Fitting a nanobody to a PF10387 family protein from Leptospira, mutation by mutation

Target, a PF10387 family protein from Leptospira (possibly one domain of it): MKKIVSVKPEFESLSVQVKFDSGEDFKFNLSNELFGPIGTELKKRSQFDSVKVDPLRGVIEWDNGFDVCADFLYKQFKKTNQKRTV

Starting binder, a nanobody, with each chain numbered sequentially from its first residue: QVQLQESGGGLVQAGGSLRLSCTTSGLTSSLRAISWFRQAPGEEREFVGAIIWSSGTTDYADSVKGRFTISRDNAKNTFYLQMNSLKTEDTAVYYCAADQYGPYRTADFYDYWGQGTQVTVSS

Backbone model:
């Protein structure tokens, strides 16, 4: 299981900057993930900026209970190193 | 949430043509690519082709080049797979898939999938 050691919100792009325990830095655009009542609340800066790491659950989480799994974020990171067809 | 819906599948004779549609809806703003895959019974999902959402740039599997064409509508929310000169080997369930970083030839990298539409090519 991959672990996140730090997270920084970037509200202007609805993105998070994460650092994995293996040392990689990665910025992920969350726009496609912000659905439902608690996901939609994150489109406000004060809510978006509340993100913090929960290493026991293996997630990053926001004050309103929205969360994103570290393994999902690592999968997205790994895609940036894969060869695209175009 | 991202939603993809395929339509247009059916029964067609070899040498015929069929156009599939993939209608996208929901939170699509950061998606880069739409791709078509197909799966025959007992097989893994096979890459058919892809289109970059913004530019319209396409790529195709060798097995369909010259016969299949991917296009999009002006609103960029519906993507088409035009299938010409169909062969019995093209018989499969056809899926559209989407990704923030793609397109990739490997189905495992895609996060968003339609439910599929059956294409049956008879001899």
């Amino acid at each position: 299981m991959k672990k996140i050691v730090s997270v920084k919100p970037e509200f202007e792009s609805l993105s998070v900057q994460v650092k994995f325990d293996s040392g990689e830095d990665f910025k992920f655009n969350l726009s496609n993930e912000l659905f439902g009542p608690i996901g939609t609340e994150l489109k406000k800066r004060s809510q978006f900026d509340s993100v913090k790491v929960d290493p026991l659950r293996g997630v990053i989480e926001w004050d309103n209970g929205f969360d994103v799994c570290a393994d999902f974020l690592y999968k997205q990171f790994k895609k940036t190193n894969q060869k695209r067809t175009v | 949430q991202v939603q993809l819906q395929e339509s247009g599948g059916g029964l067609v004779q070899a040498g015929g043509s069929l156009r599939l549609s993939c209608t996208t809806s929901g939170l699509t703003s950061s998606l880069r690519a739409i791709s078509w895959f197909r799966q025959a019974p007992g097989e893994e999902r096979e890459f058919v082709g892809a289109i970059i959402w913004s530019s319209g740039t396409t790529d195709y599997a060798d097995s369909v080049k010259g016969r299949f064409t991917i296009s999009r509508d002006n609103a960029k929310n519906t993507f088409y797979l035009q299938m010409n000169s169909l062969k019995t080997e093209d018989t499969a369930v056809y899926y559209c898939a989407a990704d923030q970083y793609g397109p990739y030839r490997t189905a495992d990298f895609y996060d968003y999938w339609g439910q599929g539409t059956q294409v049956t090519v008879s001899s």

Both the structures and the binding changes described here are a computational model's predictions; none of them was observed in an experiment.

1. The first variant carried Y112M, near the end of the binder's CDR3. In the starting design, which was the first incumbent, Y112 made a hydrogen bond to the target's E33. The mutation is predicted to weaken binding greatly, so the incumbent stayed. The model could not settle on a reliable placement for the variant, so no new contacts can be read. A likely reason is that methionine, being nonpolar, cannot replace the tyrosine's hydrogen bond to an acidic residue.

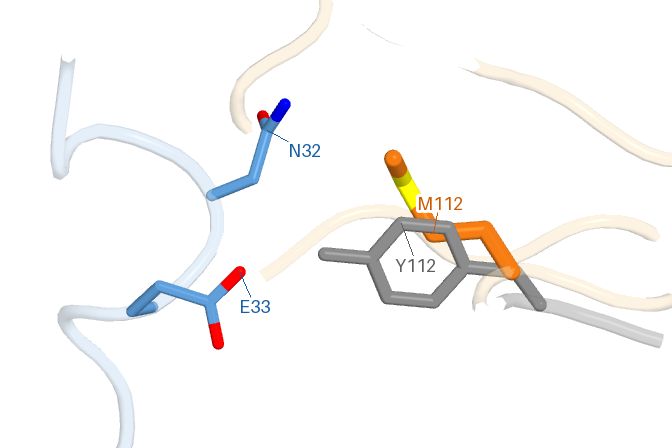
Y112M with target residues N32 and E33; the old side chain is gray, the new one orange and the target's residues blue. Dashes in these pictures mark polar contacts in a single prediction; a bond that most other predictions lack is treated as absent in the text.

2. Next came G102R, in the middle of CDR3. G102 had only grazed the target's R84, and the target's K79 was nearby. The variant is much less likely to bind, by the model, and the incumbent was kept. Its pose was too uncertain to interpret. The probable problem is a long, positively charged side chain arriving where the target is already positive, in a spot that had held no side chain at all.

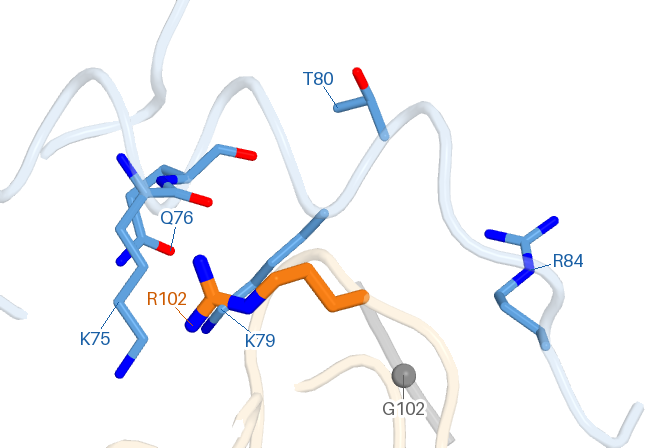
G102R, laid onto the earlier design's pose, with target residues K75, Q76, K79, T80 and R84.

3. The third variant had Q100K, also in CDR3. Q100 lay against the target's F28, and its side chain hydrogen-bonded to the backbone of N29. The variant came out behind in the prediction, by a clear margin, and was not carried forward. K100 turned instead to the target's E33, forming a salt bridge, and to the backbone of N32. Binder residue F109 gained contact with K79, but V2 lost N32, L27 lost L34, and S29 lost its backbone hydrogen bond to N32. The new salt bridge apparently did not repay the contacts given up.

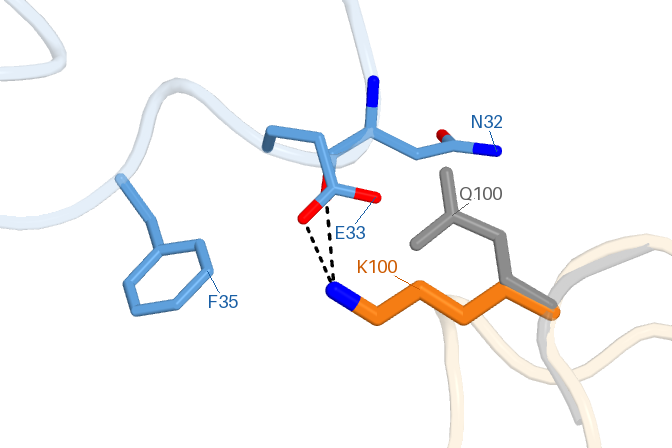
Q100K, with the old binder laid onto the new pose, and target residues N32, E33 and F35.

4. Three mutations came together here: L27V and S30D in CDR1, and R105Y in CDR3. L27 sat against the target's N32, L34 and F35. S30 touched N29 and hydrogen-bonded to N32 through both its backbone and its side chain, while R105 rested on T85. The trio is expected to reduce affinity sharply, and the incumbent remained. With no dependable pose and no variant separating the three, the loss cannot be assigned. One possible contributor is the smaller valine, which offers less nonpolar surface than leucine.

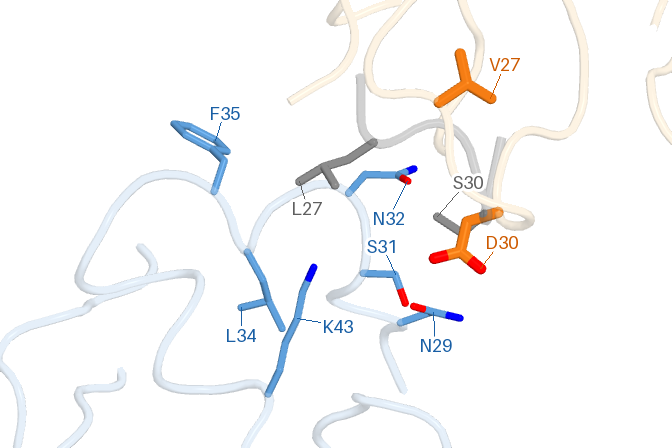
L27V and S30D, laid onto the earlier design's pose, with target residues N29, S31, N32, L34, F35 and K43.

5. D99W replaced an acidic residue in CDR3 that packed against the target's K79 and formed a salt bridge with it. The mutation is predicted to destabilize the complex severely, and it was dropped. The model gave no trustworthy placement for W99. The simplest inference is electrostatic: tryptophan is large and uncharged, so it cannot pair with the lysine as aspartate did.

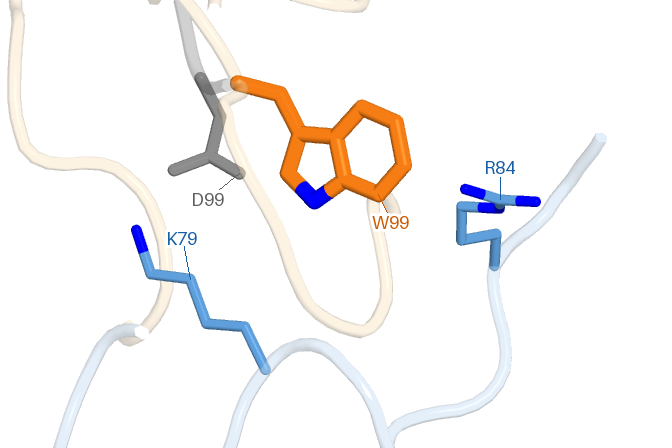
D99W, laid onto the earlier design's pose, with target residues K79 and R84.

6. R32S changed a CDR1 residue with mixed credentials. R32 lay along the target's R84, a neighbor of like charge, yet its side chain also hydrogen-bonded to the backbone of V86. Would removing the repulsion pay? By the model, the variant is less likely to bind, and plainly so; the incumbent held. S32 hydrogen-bonded to R84, D59 did so to T85, G102 gained a backbone hydrogen bond to R84, and P103 gained contact with T85. L27, however, lost N32, L34 and F35. Serine is probably too short to replace the arginine's reach to V86.

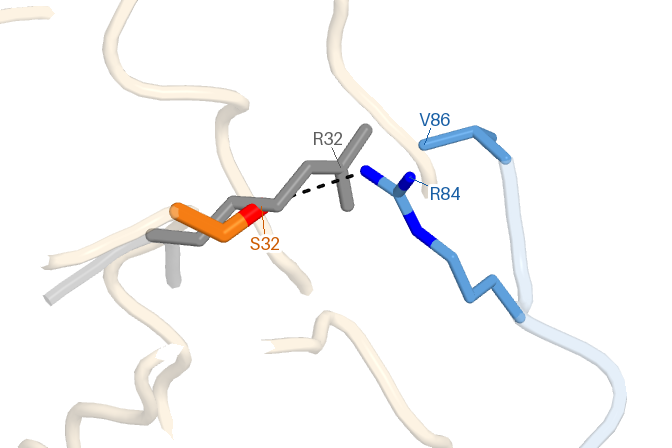
R32S with target residues R84 and V86.

7. This variant combined L27S in CDR1 with Y110D and D111Y in CDR3. L27 had its contacts with N32, L34 and F35; Y110 made only slight contact with K75; D111 formed salt bridges with the target's K75 and K79 and hydrogen-bonded to Q76. Together the mutations are predicted to weaken binding greatly, and none was kept. The pose was unreliable, and the three effects cannot be separated. Moving the acid from 111 to 110 may have misplaced a charge that faced two lysines.

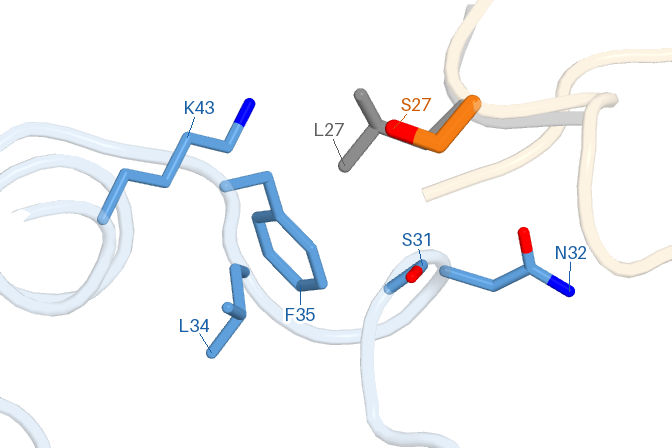
L27S, laid onto the earlier design's pose, with target residues S31, N32, L34, F35 and K43.

8. Three conservative mutations followed: T28S in CDR1, and I52V and T58S in CDR2. T28 just brushed the target's N32, I52 packed against V86, and T58 made marginal contact with V86. This variant came out ahead in the prediction, by a clear margin, and became the new incumbent with all three mutations. S28 now hydrogen-bonded to N32 through both backbone and side chain, and D59 gained a hydrogen bond to T85. V52 and S58 only skimmed V86, and L27 lost its contacts with N32, L34 and F35. The new bonds at S28 may have helped, but no variant isolates them.

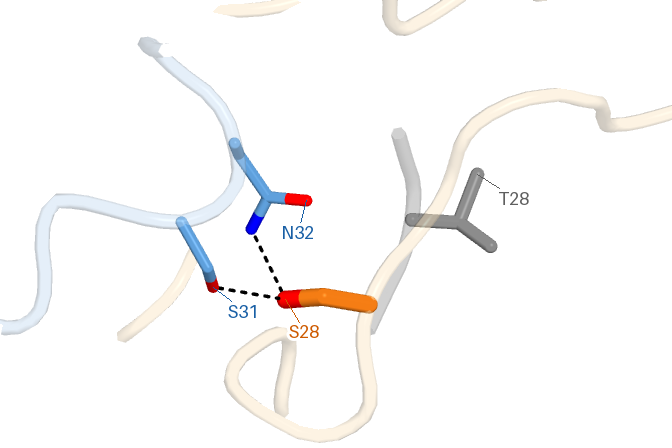
T28S with target residues S31 and N32.

9. Y112R returned to the CDR3 position facing the target's E33, where tyrosine still supplied one hydrogen bond. The variant is predicted to strengthen binding clearly, and it became the incumbent, adding R112 to the three earlier mutations. R112 formed a salt bridge with E33 and hydrogen-bonded to the backbone of N32. Q3 gained F35 and the backbone of N32, and L27 regained N32, while V2 lost N32 and S30 lost N29. Opposite charge is the likely benefit: arginine is positive and E33 negative.

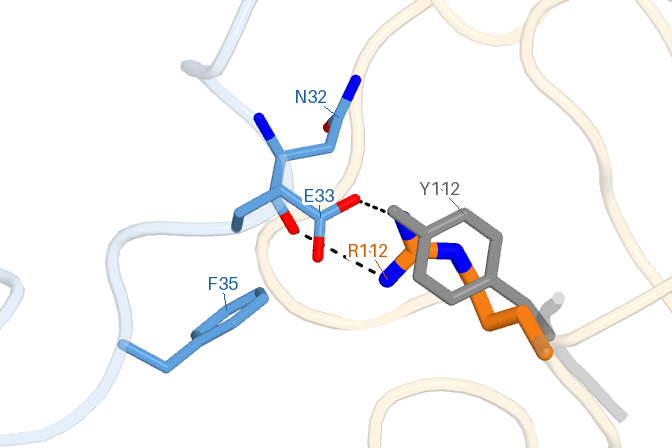
Y112R with target residues N32, E33 and F35.

10. L31S altered a CDR1 leucine that lay against the target's N32. The mutation is expected to reduce affinity greatly, and the incumbent was unchanged. S31 actually gained a hydrogen bond to N32, while S30 picked up contact with N29 and R112 with N32. The listed contacts therefore do not account for the size of the loss. Less nonpolar surface at position 31 is a plausible part of it.

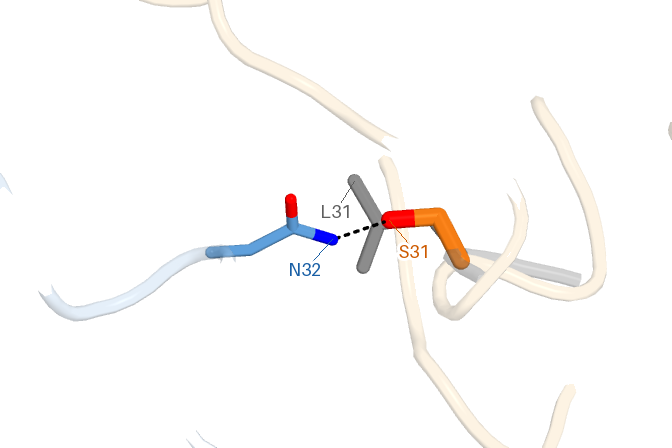
L31S with target residue N32.

11. Y104Q tested a central CDR3 tyrosine. Y104 packed against the target's K79, Q82, K83 and R84, and its side chain hydrogen-bonded to the backbone of K79. The variant fell far behind in the prediction and was set aside, with no reliable pose to examine. Glutamine can still form hydrogen bonds, so the missing aromatic ring, with its broad surface, is the likelier cause.

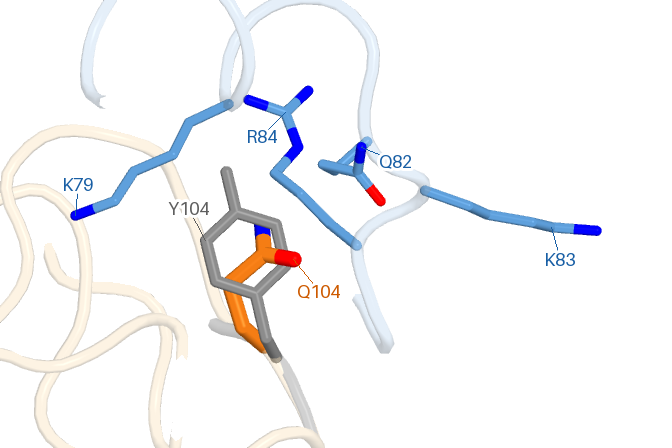
Y104Q, laid onto the earlier design's pose, with target residues K79, Q82, K83 and R84.

12. V52A in CDR2 was joined by Y104H and D111N in CDR3. V52 hardly met V86; Y104 kept its contacts with K79, Q82, K83 and R84; D111 packed against K75, paired with K75 and K79, and hydrogen-bonded to Q76. By the model, this variant is far less likely to bind, and the incumbent stood. Its placement was unclear, and blame cannot be divided among the three. Asparagine's lack of charge, which rules out salt bridges with the lysines, may have contributed.

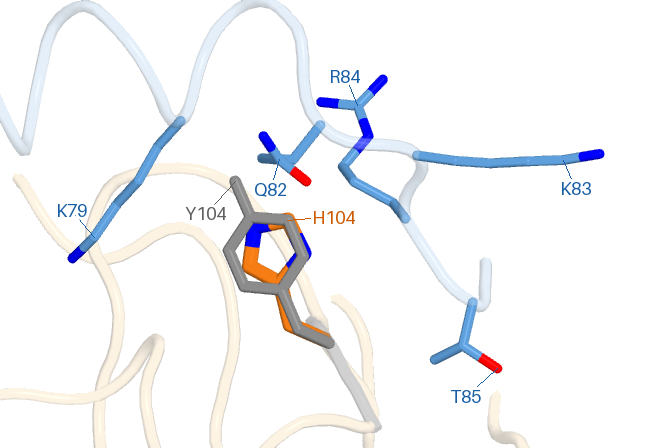
Y104H, laid onto the earlier design's pose, with target residues K79, Q82, K83, R84 and T85.

13. S28T, Q100K and Y104F came as a set. S28 held a backbone hydrogen bond to N32, Q100 lay against F28 and bonded to the backbone of N29, and Y104 made its usual contacts, including the hydrogen bond to the backbone of K79. The set is predicted to destabilize the complex severely, so the incumbent went on unaltered. No firm pose emerged, and the mutations cannot be told apart. Phenylalanine keeps the ring but lacks the hydroxyl, so losing that hydrogen bond may have mattered.

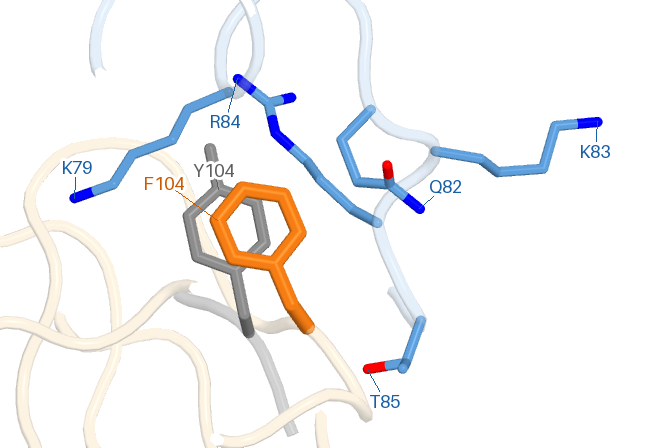
Y104F with target residues K79, Q82, K83, R84 and T85.

14. D59Q affected a CDR2 aspartate that hydrogen-bonded to the target's T85 and packed against V86. The change is predicted to weaken binding greatly and was not adopted. The model offered no credible placement for Q59. Glutamine is longer and uncharged, so it may not fit where the compact acid did, though without a pose this remains a tentative reading.

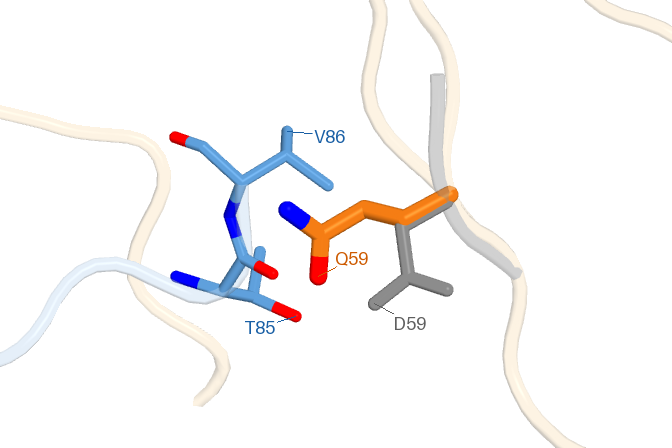
D59Q, laid onto the earlier design's pose, with target residues T85 and V86.

15. L27I swapped one nonpolar CDR1 residue for another of the same size. L27 rested against the target's N32 and F35. Even so, the variant came out far behind in the prediction, and leucine stayed. I27 kept only a faint contact with N32. Isoleucine's different branching probably suits this spot less well.

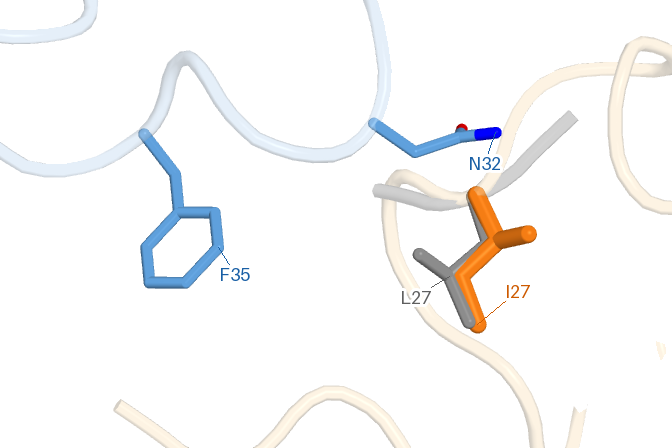
L27I with target residues N32 and F35.

16. G26T added a side chain at the start of CDR1, where G26 had just met the target's N32 and F35. The mutation is expected to reduce affinity sharply, and the incumbent survived. T26 grazed N32 alone; D59 gained contact with T85, but R112 lost its hydrogen bond to the backbone of N32. These shifts seem too small to explain the drop fully, though threonine's extra bulk may have disturbed the neighborhood.

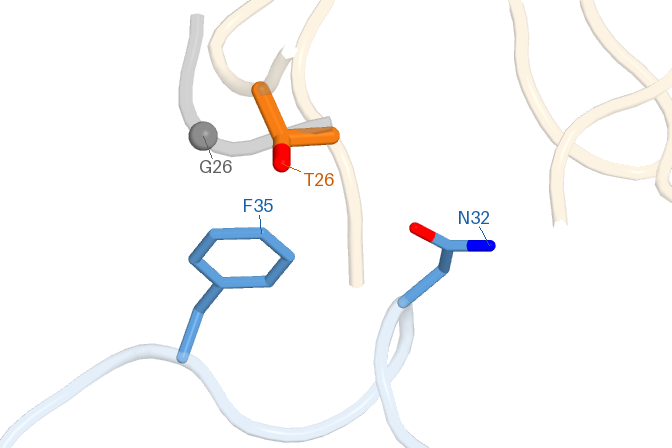
G26T with target residues N32 and F35.

17. P103K, Y104E and D111E all fell in CDR3. P103 packed against T85 and V86 and shared a backbone-to-backbone hydrogen bond with T85; Y104 and D111 had the contacts already described. The combination is much less likely to bind, by the model, and was rejected. No usable pose resulted, and the effects cannot be separated. D111E preserved the negative charge, so the loss of the ring at 104 is one reasonable suspect.

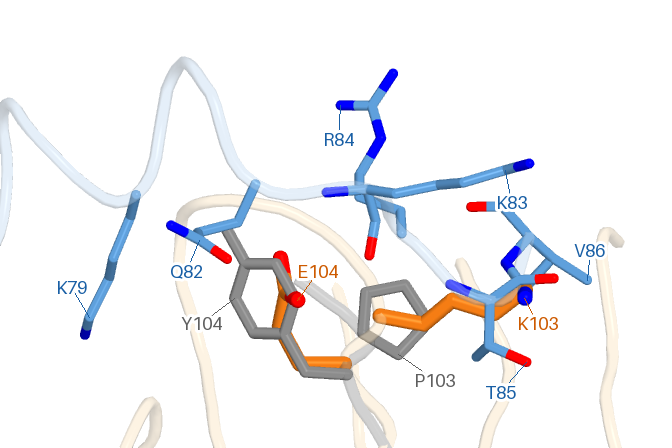
Y104E and P103K, laid onto the earlier design's pose, with target residues K79, Q82, K83, R84, T85 and V86.

The overall best was the variant from paragraph 9, which carried T28S, I52V, T58S and Y112R and is predicted to bind far more strongly than the starting design: QVQLQESGGGLVQAGGSLRLSCTTSGLSSSLRAISWFRQAPGEEREFVGAIVWSSGTSDYADSVKGRFTISRDNAKNTFYLQMNSLKTEDTAVYYCAADQYGPYRTADFYDRWGQGTQVTVSS

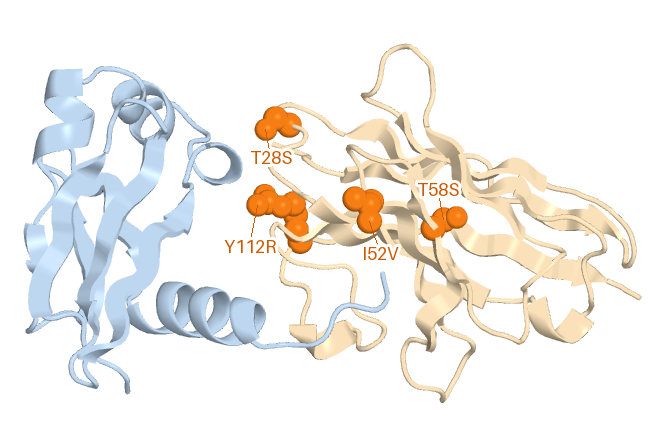
The whole final complex, with the target pale blue, the binder pale orange, and the side chains that differ from the start as orange spheres.

What does this target want from a binder? The predictions favor matching its charges. Position 112 faced the acidic E33 and did best with arginine, while methionine did badly. A positive charge was not welcome everywhere, however: lysine at 100 also reached E33 but came out behind, and arginine at 102, near R84 and K79, fared much worse. Opposite the lysines K75 and K79, the predictions favor acids. The case is clearest for D99; at 111, every replacement came with other mutations, so the advice to keep aspartate is more tentative.

Position 104 calls for a tyrosine. Glutamine alone was heavily penalized, and histidine, phenylalanine and glutamate appeared only in losing combinations. In CDR1, leucine is favored at 27 and 31, glycine at 26, and an arginine at 32 that can reach V86 despite its like-charged neighbor R84. Serine at 28 looks promising, but it was never tested alone. In CDR2, aspartate at 59 is worth keeping. In short, avoid shrinking the nonpolar CDR1 contacts, removing the acids that face lysines, or adding bulk where glycine sits.